Redesigning a Nanobody Interface on a Mycobacterial Ester Cyclase

The target in these notes was an ester cyclase from Mycobacteriaceae; the sequence shown may be one domain of it.

Target sequence: MASTRAELEDLYRRYLNACNDHDIDRMSTFYSGAIRVNDSPMPPGAVAEQFAPIFAAFPDWRWEVRGLAIDGDLISLRFEVGGTHLGTFAGVPGTNRRVSIPEFTIYRVEDQLFADVWDLSDMTSLLAQISH

The binder was a nanobody of 116 residues, numbered sequentially along the chain rather than by an antibody scheme.

Starting binder sequence: QVQLVESGGGLVRTGGSLRLSCAASGSIVGDYIVKWYRQAPGLQREWIATIYRKYPPEYASSVEGRFTGSRENEETVYLYLNNLEPEDTAVYYCEVFLPLLQLNYWGQGTQVTVSS

Modelled complex:
Amino acid sequence: MASTRAELEDLYRRYLNACNDHDIDRMSTFYSGAIRVNDSPMPPGAVAEQFAPIFAAFPDWRWEVRGLAIDGDLISLRFEVGGTHLGTFAGVPGTNRRVSIPEFTIYRVEDQLFADVWDLSDMTSLLAQISH
Amino acid sequence: QVQLVESGGGLVRTGGSLRLSCAASGSIVGDYIVKWYRQAPGLQREWIATIYRKYPPEYASSVEGRFTGSRENEETVYLYLNNLEPEDTAVYYCEVFLPLLQLNYWGQGTQVTVSS
Repeated sequence: MASTRAELEDLYRRYLNACNDHDIDRMSTFYSGAIRVNDSPMPPGAVAEQFAPIFAAFPDWRWEVRGLAIDGDLISLRFEVGGTHLGTFAGVPGTNRRVSIPEFTIYRVEDQLFADVWDLSDMTSLLAQISH
Repeated sequence: QVQLVESGGGLVRTGGSLRLSCAASGSIVGDYIVKWYRQAPGLQREWIATIYRKYPPEYASSVEGRFTGSRENEETVYLYLNNLEPEDTAVYYCEVFLPLLQLNYWGQGTQVTVSS
């Protein structure tokens, strides 16, 4: 059965809470065993573990929702994301600078799990903000 | 700035072994996914292995059971090539890849030549 809009909103709220708690283990429970990230298959644990370097470098990294749309089984998000650059990131030691960038993500949900994630964030801007 | 260097290639006989390495300055290799590819003359680049930060490695079926990837320190990822066959002759490349950061670094490759 297809999920209702209310069910998808609840699913996303719970996932976002895990993300903003930096709870990699809890995040991984939201991913389908067959999840694809930007069209590439990836094991759920590997998907979640990719966030570890970001959380280590920016201990206060936070996703702030700026727009949310749900259509069928798709959840579309526009975020403002950022934190304080305290650890090494992309070879750059912590600068104590605050960073903020936009991020857009589309999730396709199947059986209350994320089966596809399409993500784009402004990493060029992030790197510029910490290299200045 | 990240500089990525593959090494460990060479000439070996059928059935021989080599250890390739992929090293990057600033410990970036230790923090990111490392993918190995190879390109034989006249063919397209072929994915052969993915070495995750903490998740078990994945391999292409053509090399599974013969090639083993590992992270032995924070600066270097290795690919052990065992039971080499002439069909394994290729230039081997590593790529540092983190999709969420959209950062891709490639080395210039290391030649592996397997003789009869």

Structures and outcomes alike were computed, not measured: each edit was judged by how a structure prediction model scored its interface beside that of the design it came from. Whether any of these designs really binds is unknown.

In the starting model, all three binding loops (CDRs) met the target. The first loop placed Ile28 on the target's Ala90 and Ile33 on its Gln50. In the second, Tyr52 and Tyr55 lay against Pro43 and Ala46, while Arg53 formed a salt bridge with Glu49 and Lys54 rested on the same residue. The third loop carried Pro99, Leu100 and Leu101 to Gln50, Phe51, Phe89 and Met123, and the backbone of Leu100 hydrogen-bonded to Ser121. The surface was therefore mostly oily, with an acidic spot at Glu49.

In each round, the edits were made to the best design so far, called the baseline. At first, that was the starting design.

Round 1. The edit was Leu103 to Phe, in the third loop. The leucine had no steady contact with the target. If we introduce this edit, the prediction is steady binding, so the baseline stayed as it was. In the model, Phe103 reached the target's Leu127, while Glu58 of the binder lost its contact with Pro43. The likely reason for the small effect is that one oily side chain replaced another.

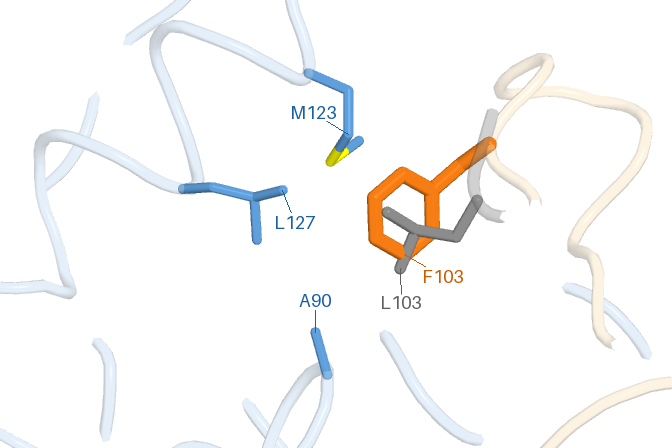
Close-up of the Leu103 to Phe edit near the target's Ala90, Met123 and Leu127, with the old side chain in gray, the new one in orange and the target in blue. Only one of the repeated predictions is pictured each time, with dashes for its possible hydrogen bonds; some don't hold up in repeat predictions, and the text doesn't count them.

Round 2. The edit was Arg53 to Trp, in the second loop. The arginine lay against the target's Glu49 and formed a salt bridge with it. As long as this edit is included, the binder is predicted to underperform the baseline, which was kept. The model could not settle on a placement for Trp53, so its contacts cannot be read. A plausible reason for the loss is that tryptophan has no positive charge to pair with the acidic Glu49.

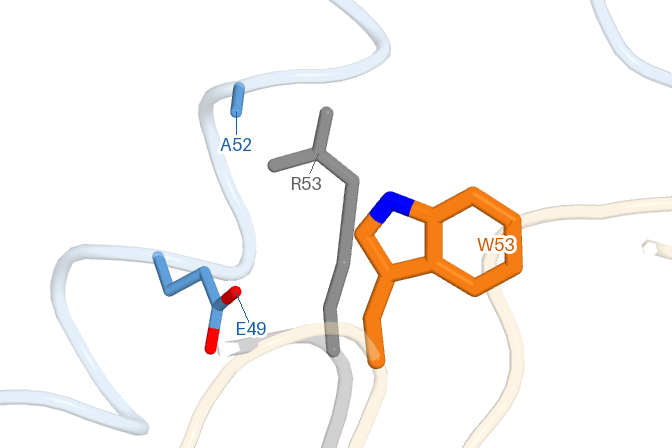
Close-up of the Arg53 to Trp edit near the target's Glu49 and Ala52.

Round 3. The edit was Tyr32 to Trp, in the first loop. The tyrosine only grazed the target's Ala90. If the binder is edited this way, it is expected to bind the target more strongly, and Trp32 joined the baseline. The new side chain lay against both Pro53 and Ala90. Nearby, the backbone of Pro99 gained a hydrogen bond to Asn38, and Leu100 gained a contact with Val37. The larger aromatic surface of tryptophan probably helped to cover this oily patch.

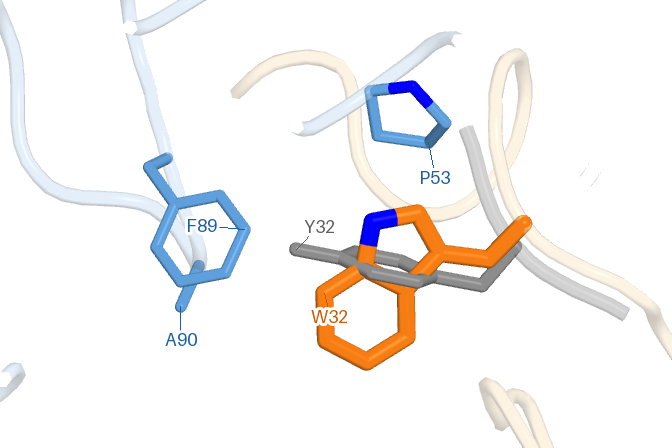
Close-up of the Tyr32 to Trp edit near the target's Pro53, Phe89 and Ala90.

Round 4. The edit was Leu101 to Phe, in the third loop. In the current baseline, the leucine packed against the target's Ile54 and Met123. In this variant, the modelled bond with the target is stronger than in the baseline, so Phe101 was carried forward beside Trp32. The phenylalanine kept both contacts and added Gln50 and Phe51. Its bulkier, aromatic side chain probably filled more of this largely oily area.

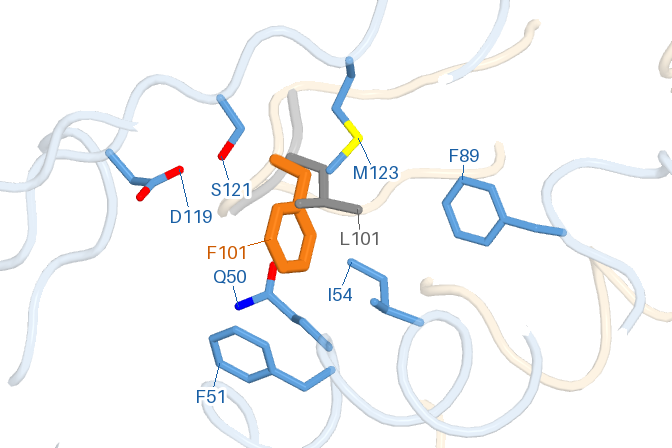
Close-up of the Leu101 to Phe edit near target residues including Gln50, Phe51, Ile54 and Met123.

Round 5. The edit was Asp31 to Arg, in the first loop. The aspartate came close to the target's Pro53 without a firm contact. If we introduce this edit, what we should see, by prediction, is steady binding; the baseline did not change. Arg31 hovered near Pro53 and Ala56, again without settling. Neither neighbor is charged, which may be why reversing the charge mattered so little.

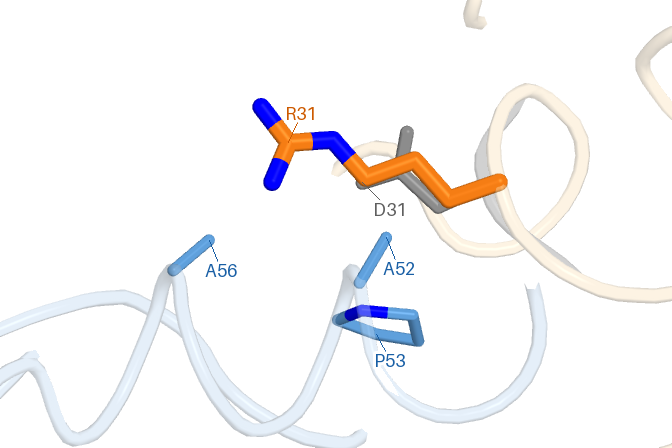
Close-up of the Asp31 to Arg edit near the target's Ala52, Pro53 and Ala56.

Round 6. Three edits came together: Arg53 to Tyr, Lys54 to Tyr and Leu100 to Val. Arg53 held the salt bridge with the target's Glu49, and Lys54 sat near the same residue. Leu100 packed on Val37, Phe51, Val117 and Asp119, and its backbone hydrogen-bonded to Asn38 and Gln50. As long as all three edits are included, the binder is predicted to fall far behind the baseline, which was retained. Both tyrosines made backbone hydrogen bonds to Glu49, but the salt bridge was gone. Val100 kept Phe51 and the bond to Gln50 but lost its other partners. Missing charge and a shorter oily side chain may both have contributed; the round cannot divide the blame.

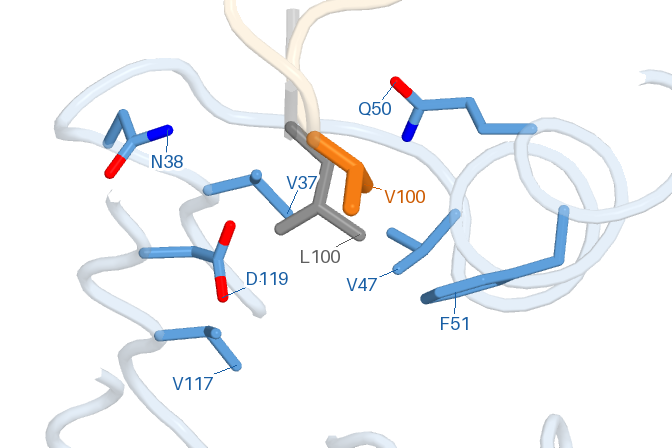
Close-up of the Leu100 to Val edit near target residues including Val37, Phe51, Val117 and Asp119.

Round 7. The edit was Pro99 to Ala, in the third loop. The proline packed on the target's Met42 and Gln50, and its backbone hydrogen-bonded to Asn38. If the binder is edited this way, it is predicted to bind just as strongly, and the baseline stood. Ala99 kept the backbone bond and added one to Gln50, but its side chain no longer packed. Ile33 took up contacts with Met42 and Gln50, while Leu100 lost several of its own. These gains and losses may have roughly cancelled out.

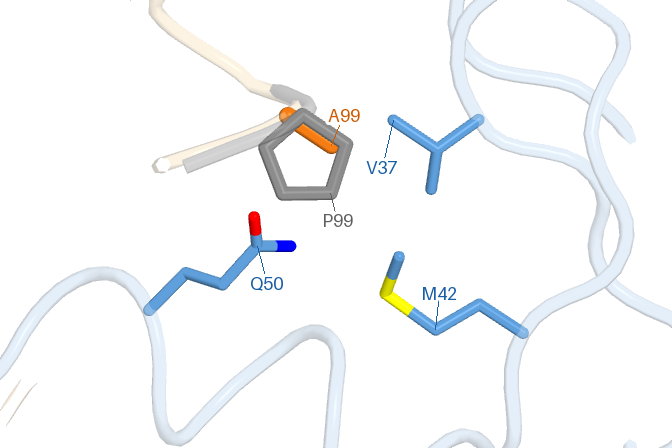
Close-up of the Pro99 to Ala edit near the target's Val37, Met42 and Gln50.

Round 8. Three edits were combined: Arg53 to Lys, Lys54 to Arg and Tyr105 to Phe. Arg53 held the salt bridge with the target's Glu49, Lys54 lay close by, and Tyr105 skimmed Ala90 and Leu127. In this variant, the bond with the target is predicted to be about as strong as in the baseline, which remained in place. The salt bridge moved to Arg54, Lys53 drew back, and Phe105 packed on Ala90. The steady result probably reflects the positive charge that still faced Glu49, though the edits were not tested separately.

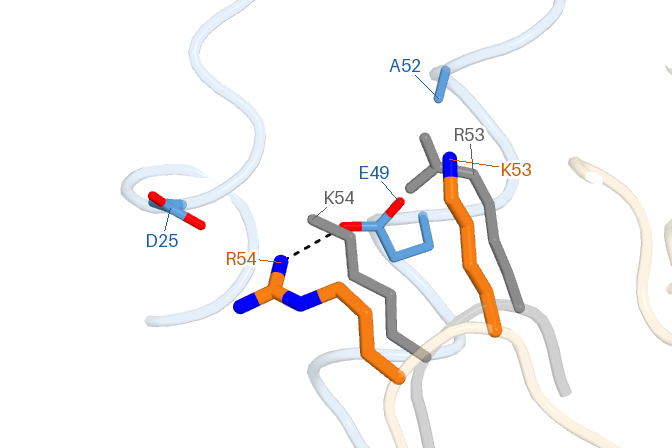
Close-up of the Lys54 to Arg and Arg53 to Lys edits near the target's Asp25, Glu49 and Ala52.

Round 9. The edit was Phe97 to Ser, at the start of the third loop. The phenylalanine had no steady contact with the target. If we introduce this edit, the prediction is tighter binding, and Ser97 joined Trp32 and Phe101 in the baseline. The serine did not touch the target either. Ile33 gained a contact with Gln50 while Pro99 lost one, a trade that does not explain the improvement.

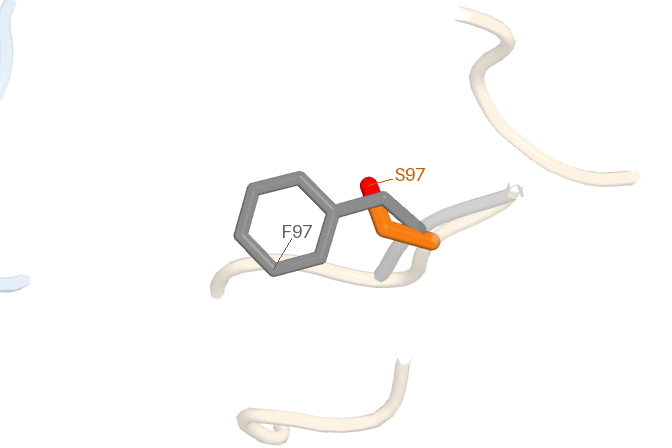
Close-up of the Phe97 to Ser edit, with no target residue close enough to be drawn.

Round 10. The edit was Asp31 to Arg again, now on the newer baseline, where the aspartate packed against the target's Pro53. As long as this edit is included, the binder is expected to track the baseline closely, and no change was carried forward. Arg31 packed on the same proline. With an uncharged partner, the sign of the charge probably counted for little.

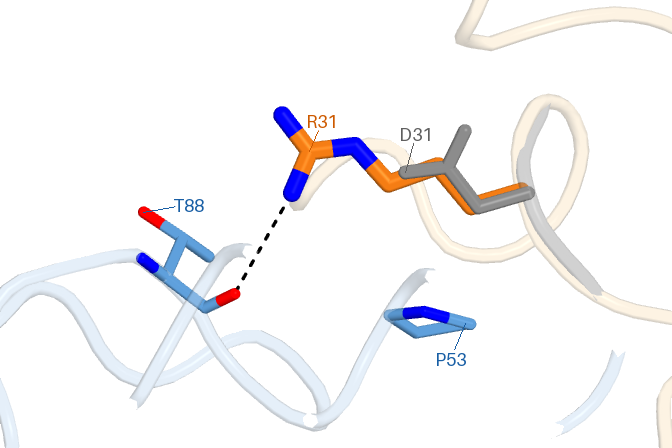
Close-up of the Asp31 to Arg edit near the target's Pro53 and Thr88.

Round 11. Three edits came together: Ile28 to Val, Asp31 to Arg and Tyr55 to Asn. Ile28 packed on the target's Ala90, Asp31 on Pro53 and Tyr55 on Pro43. If the binder is given all three, it is predicted to bind the target more strongly, so Val28, Arg31 and Asn55 entered the baseline. Val28 kept Ala90, and Arg31 only brushed Pro53. Asn55 kept Pro43, and its side chain gained a hydrogen bond to the backbone of Ala46. That polar contact may have helped, but the edits were not separated, so none can claim the gain.

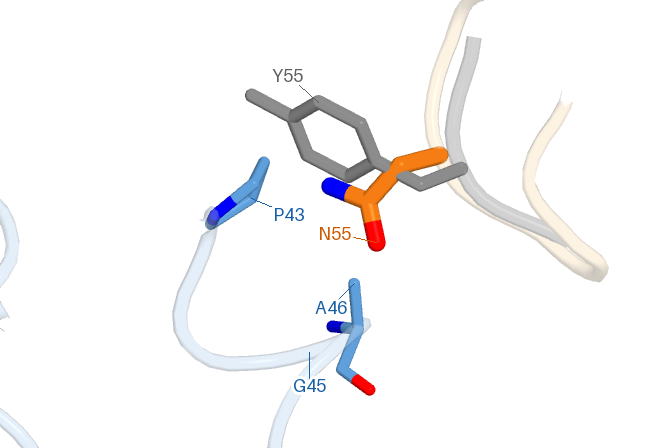
Close-up of the Tyr55 to Asn edit near the target's Pro43, Gly45 and Ala46.

Round 12. The edit was Tyr52 to Asp, in the second loop. The tyrosine packed on the target's Pro43 and Ala46. In this variant, the bond with the target is modelled as weaker than in the baseline, which was kept. Asp52 barely met Ala46 and lost Pro43, and the neighboring Asn55 lost its hydrogen bond. A small, charged side chain is probably a poor substitute for a broad aromatic one on this oily patch.

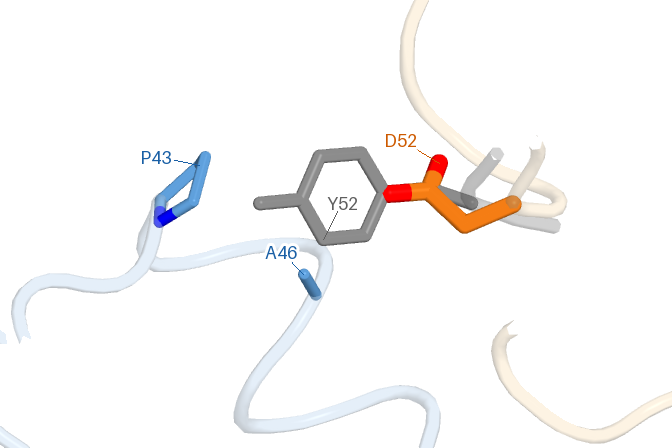
Close-up of the Tyr52 to Asp edit near the target's Pro43 and Ala46.

Round 13. The edit was Arg31 to Tyr, in the first loop. The arginine only brushed the target's Pro53. If we introduce this edit, steady binding is again the prediction, and Arg31 stayed in the baseline. Tyr31 packed on Ala52, Pro53 and Ala56. The contacts alone do not show why this extra packing brought no clear gain.

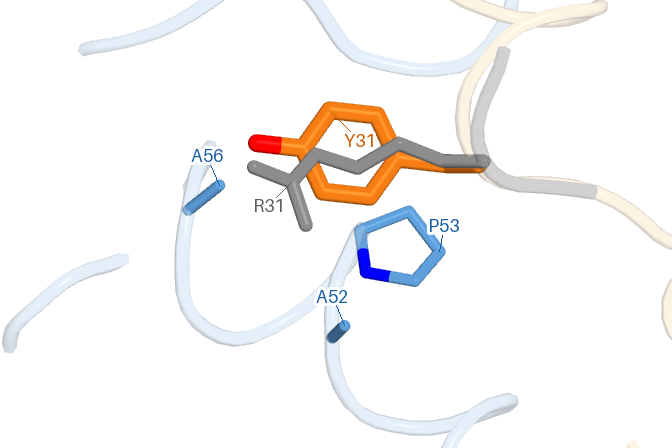
Close-up of the Arg31 to Tyr edit near the target's Ala52, Pro53 and Ala56.

Round 14. The edit was Leu103 to Gly, in the third loop. In the current baseline, the leucine packed on the target's Phe89 and Met123. As long as this edit is included, the binder is predicted to underperform the baseline by a wide margin, so Leu103 was kept. Gly103 made no steady contact, and Asn55 and Tyr105 each lost one elsewhere. The likely reason is that glycine has no side chain with which to cover the oily surface.

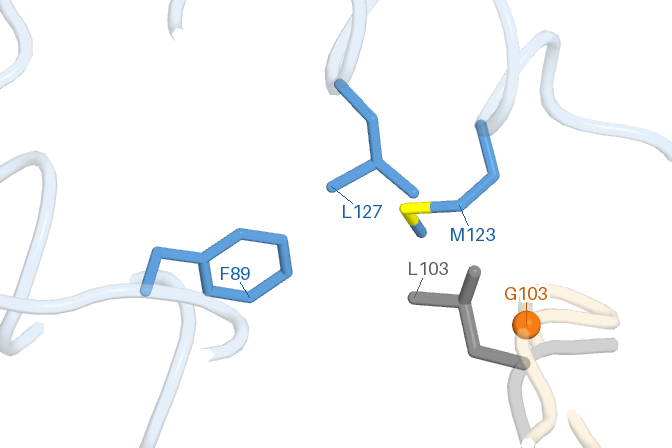
Close-up of the Leu103 to Gly edit near the target's Phe89, Met123 and Leu127.

Round 15. The edit was Asn55 to Val, in the second loop. The asparagine packed on the target's Pro43, and its side chain hydrogen-bonded to the backbone of Ala46. If the binder is edited this way, it is expected to bind just as strongly, and the baseline held. Val55 gave up the hydrogen bond but packed on both Pro43 and Gly45. Oily contact probably made up for the lost polar one.

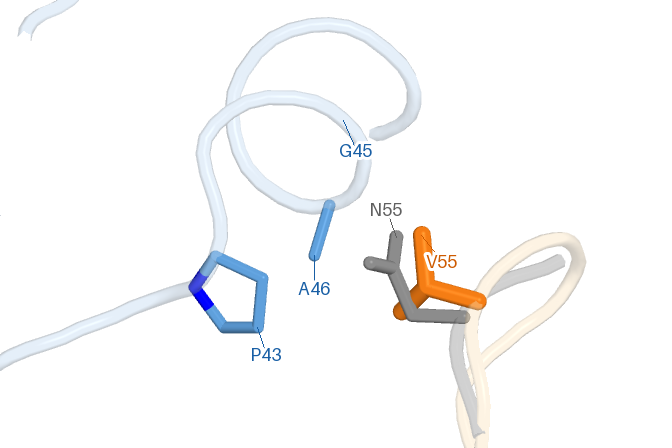
Close-up of the Asn55 to Val edit near the target's Pro43, Gly45 and Ala46.

Round 16. The edit was Leu100 to Arg, in the third loop. The leucine packed on the target's Val37, Phe51, Val117 and Asp119, with backbone hydrogen bonds to Asn38 and Gln50. In this variant, the predicted bond is about as strong as in the baseline, which again stood. Arg100 kept all four packing partners and formed salt bridges with Glu103 and Asp119, but lost the backbone bond to Asn38. The new charge pairs probably offset what was lost.

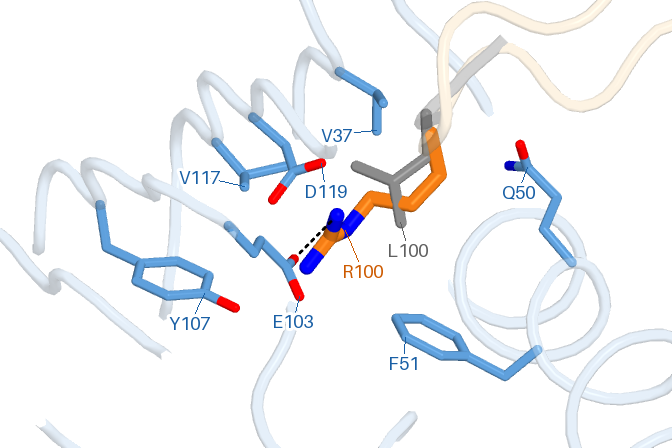
Close-up of the Leu100 to Arg edit near target residues including Val37, Phe51, Glu103 and Asp119.

The best design overall was therefore the baseline set in round 11. It differed from the start by Val28, Arg31, Trp32, Asn55, Ser97 and Phe101, and was predicted to bind far better than the starting design.

Final binder sequence: QVQLVESGGGLVRTGGSLRLSCAASGSVVGRWIVKWYRQAPGLQREWIATIYRKNPPEYASSVEGRFTGSRENEETVYLYLNNLEPEDTAVYYCEVSLPLFQLNYWGQGTQVTVSS

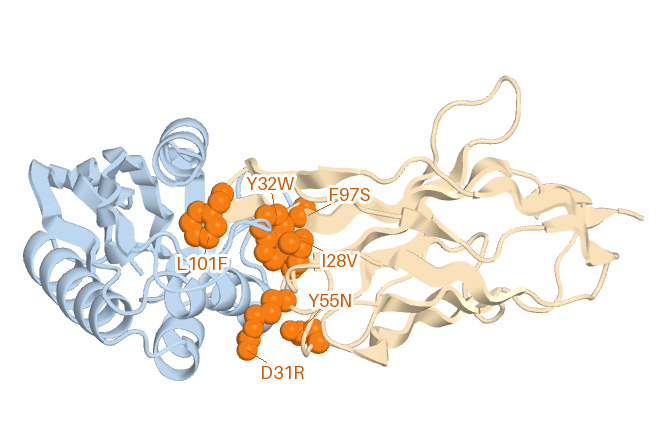
The whole final complex, with the target in pale blue, the binder in pale orange and the side chains that differ from the start shown as orange spheres.

What does this target want from a binder? The predictions favor broad, oily contact from the third loop. Position 101 gained from phenylalanine over leucine. Position 103 did well with leucine or phenylalanine but suffered badly with glycine. Position 100 worked with leucine or arginine, both long enough to reach several partners; valine there appeared only in a losing group of edits, so its own effect is unknown.

Aromatic side chains are favored at two other places: tryptophan at 32, against Pro53 and Ala90, and tyrosine at 52, against Pro43 and Ala46, where aspartate did worse. Near Glu49, a positive charge at 53 or 54 is the safer choice. Tryptophan at 53 did worse, whereas exchanging arginine and lysine between the two positions, along with another edit, changed little. In the final model, it was Lys54 that formed the salt bridge.

Other positions were more forgiving. Position 31 accepted aspartate, arginine or tyrosine, position 55 accepted asparagine or valine, and position 99 accepted proline or alanine. Serine at 97 was favored for reasons the contacts do not reveal. On these predictions, then, the things to avoid are an empty space at 103, a small acidic residue at 52 and the loss of positive charge opposite Glu49.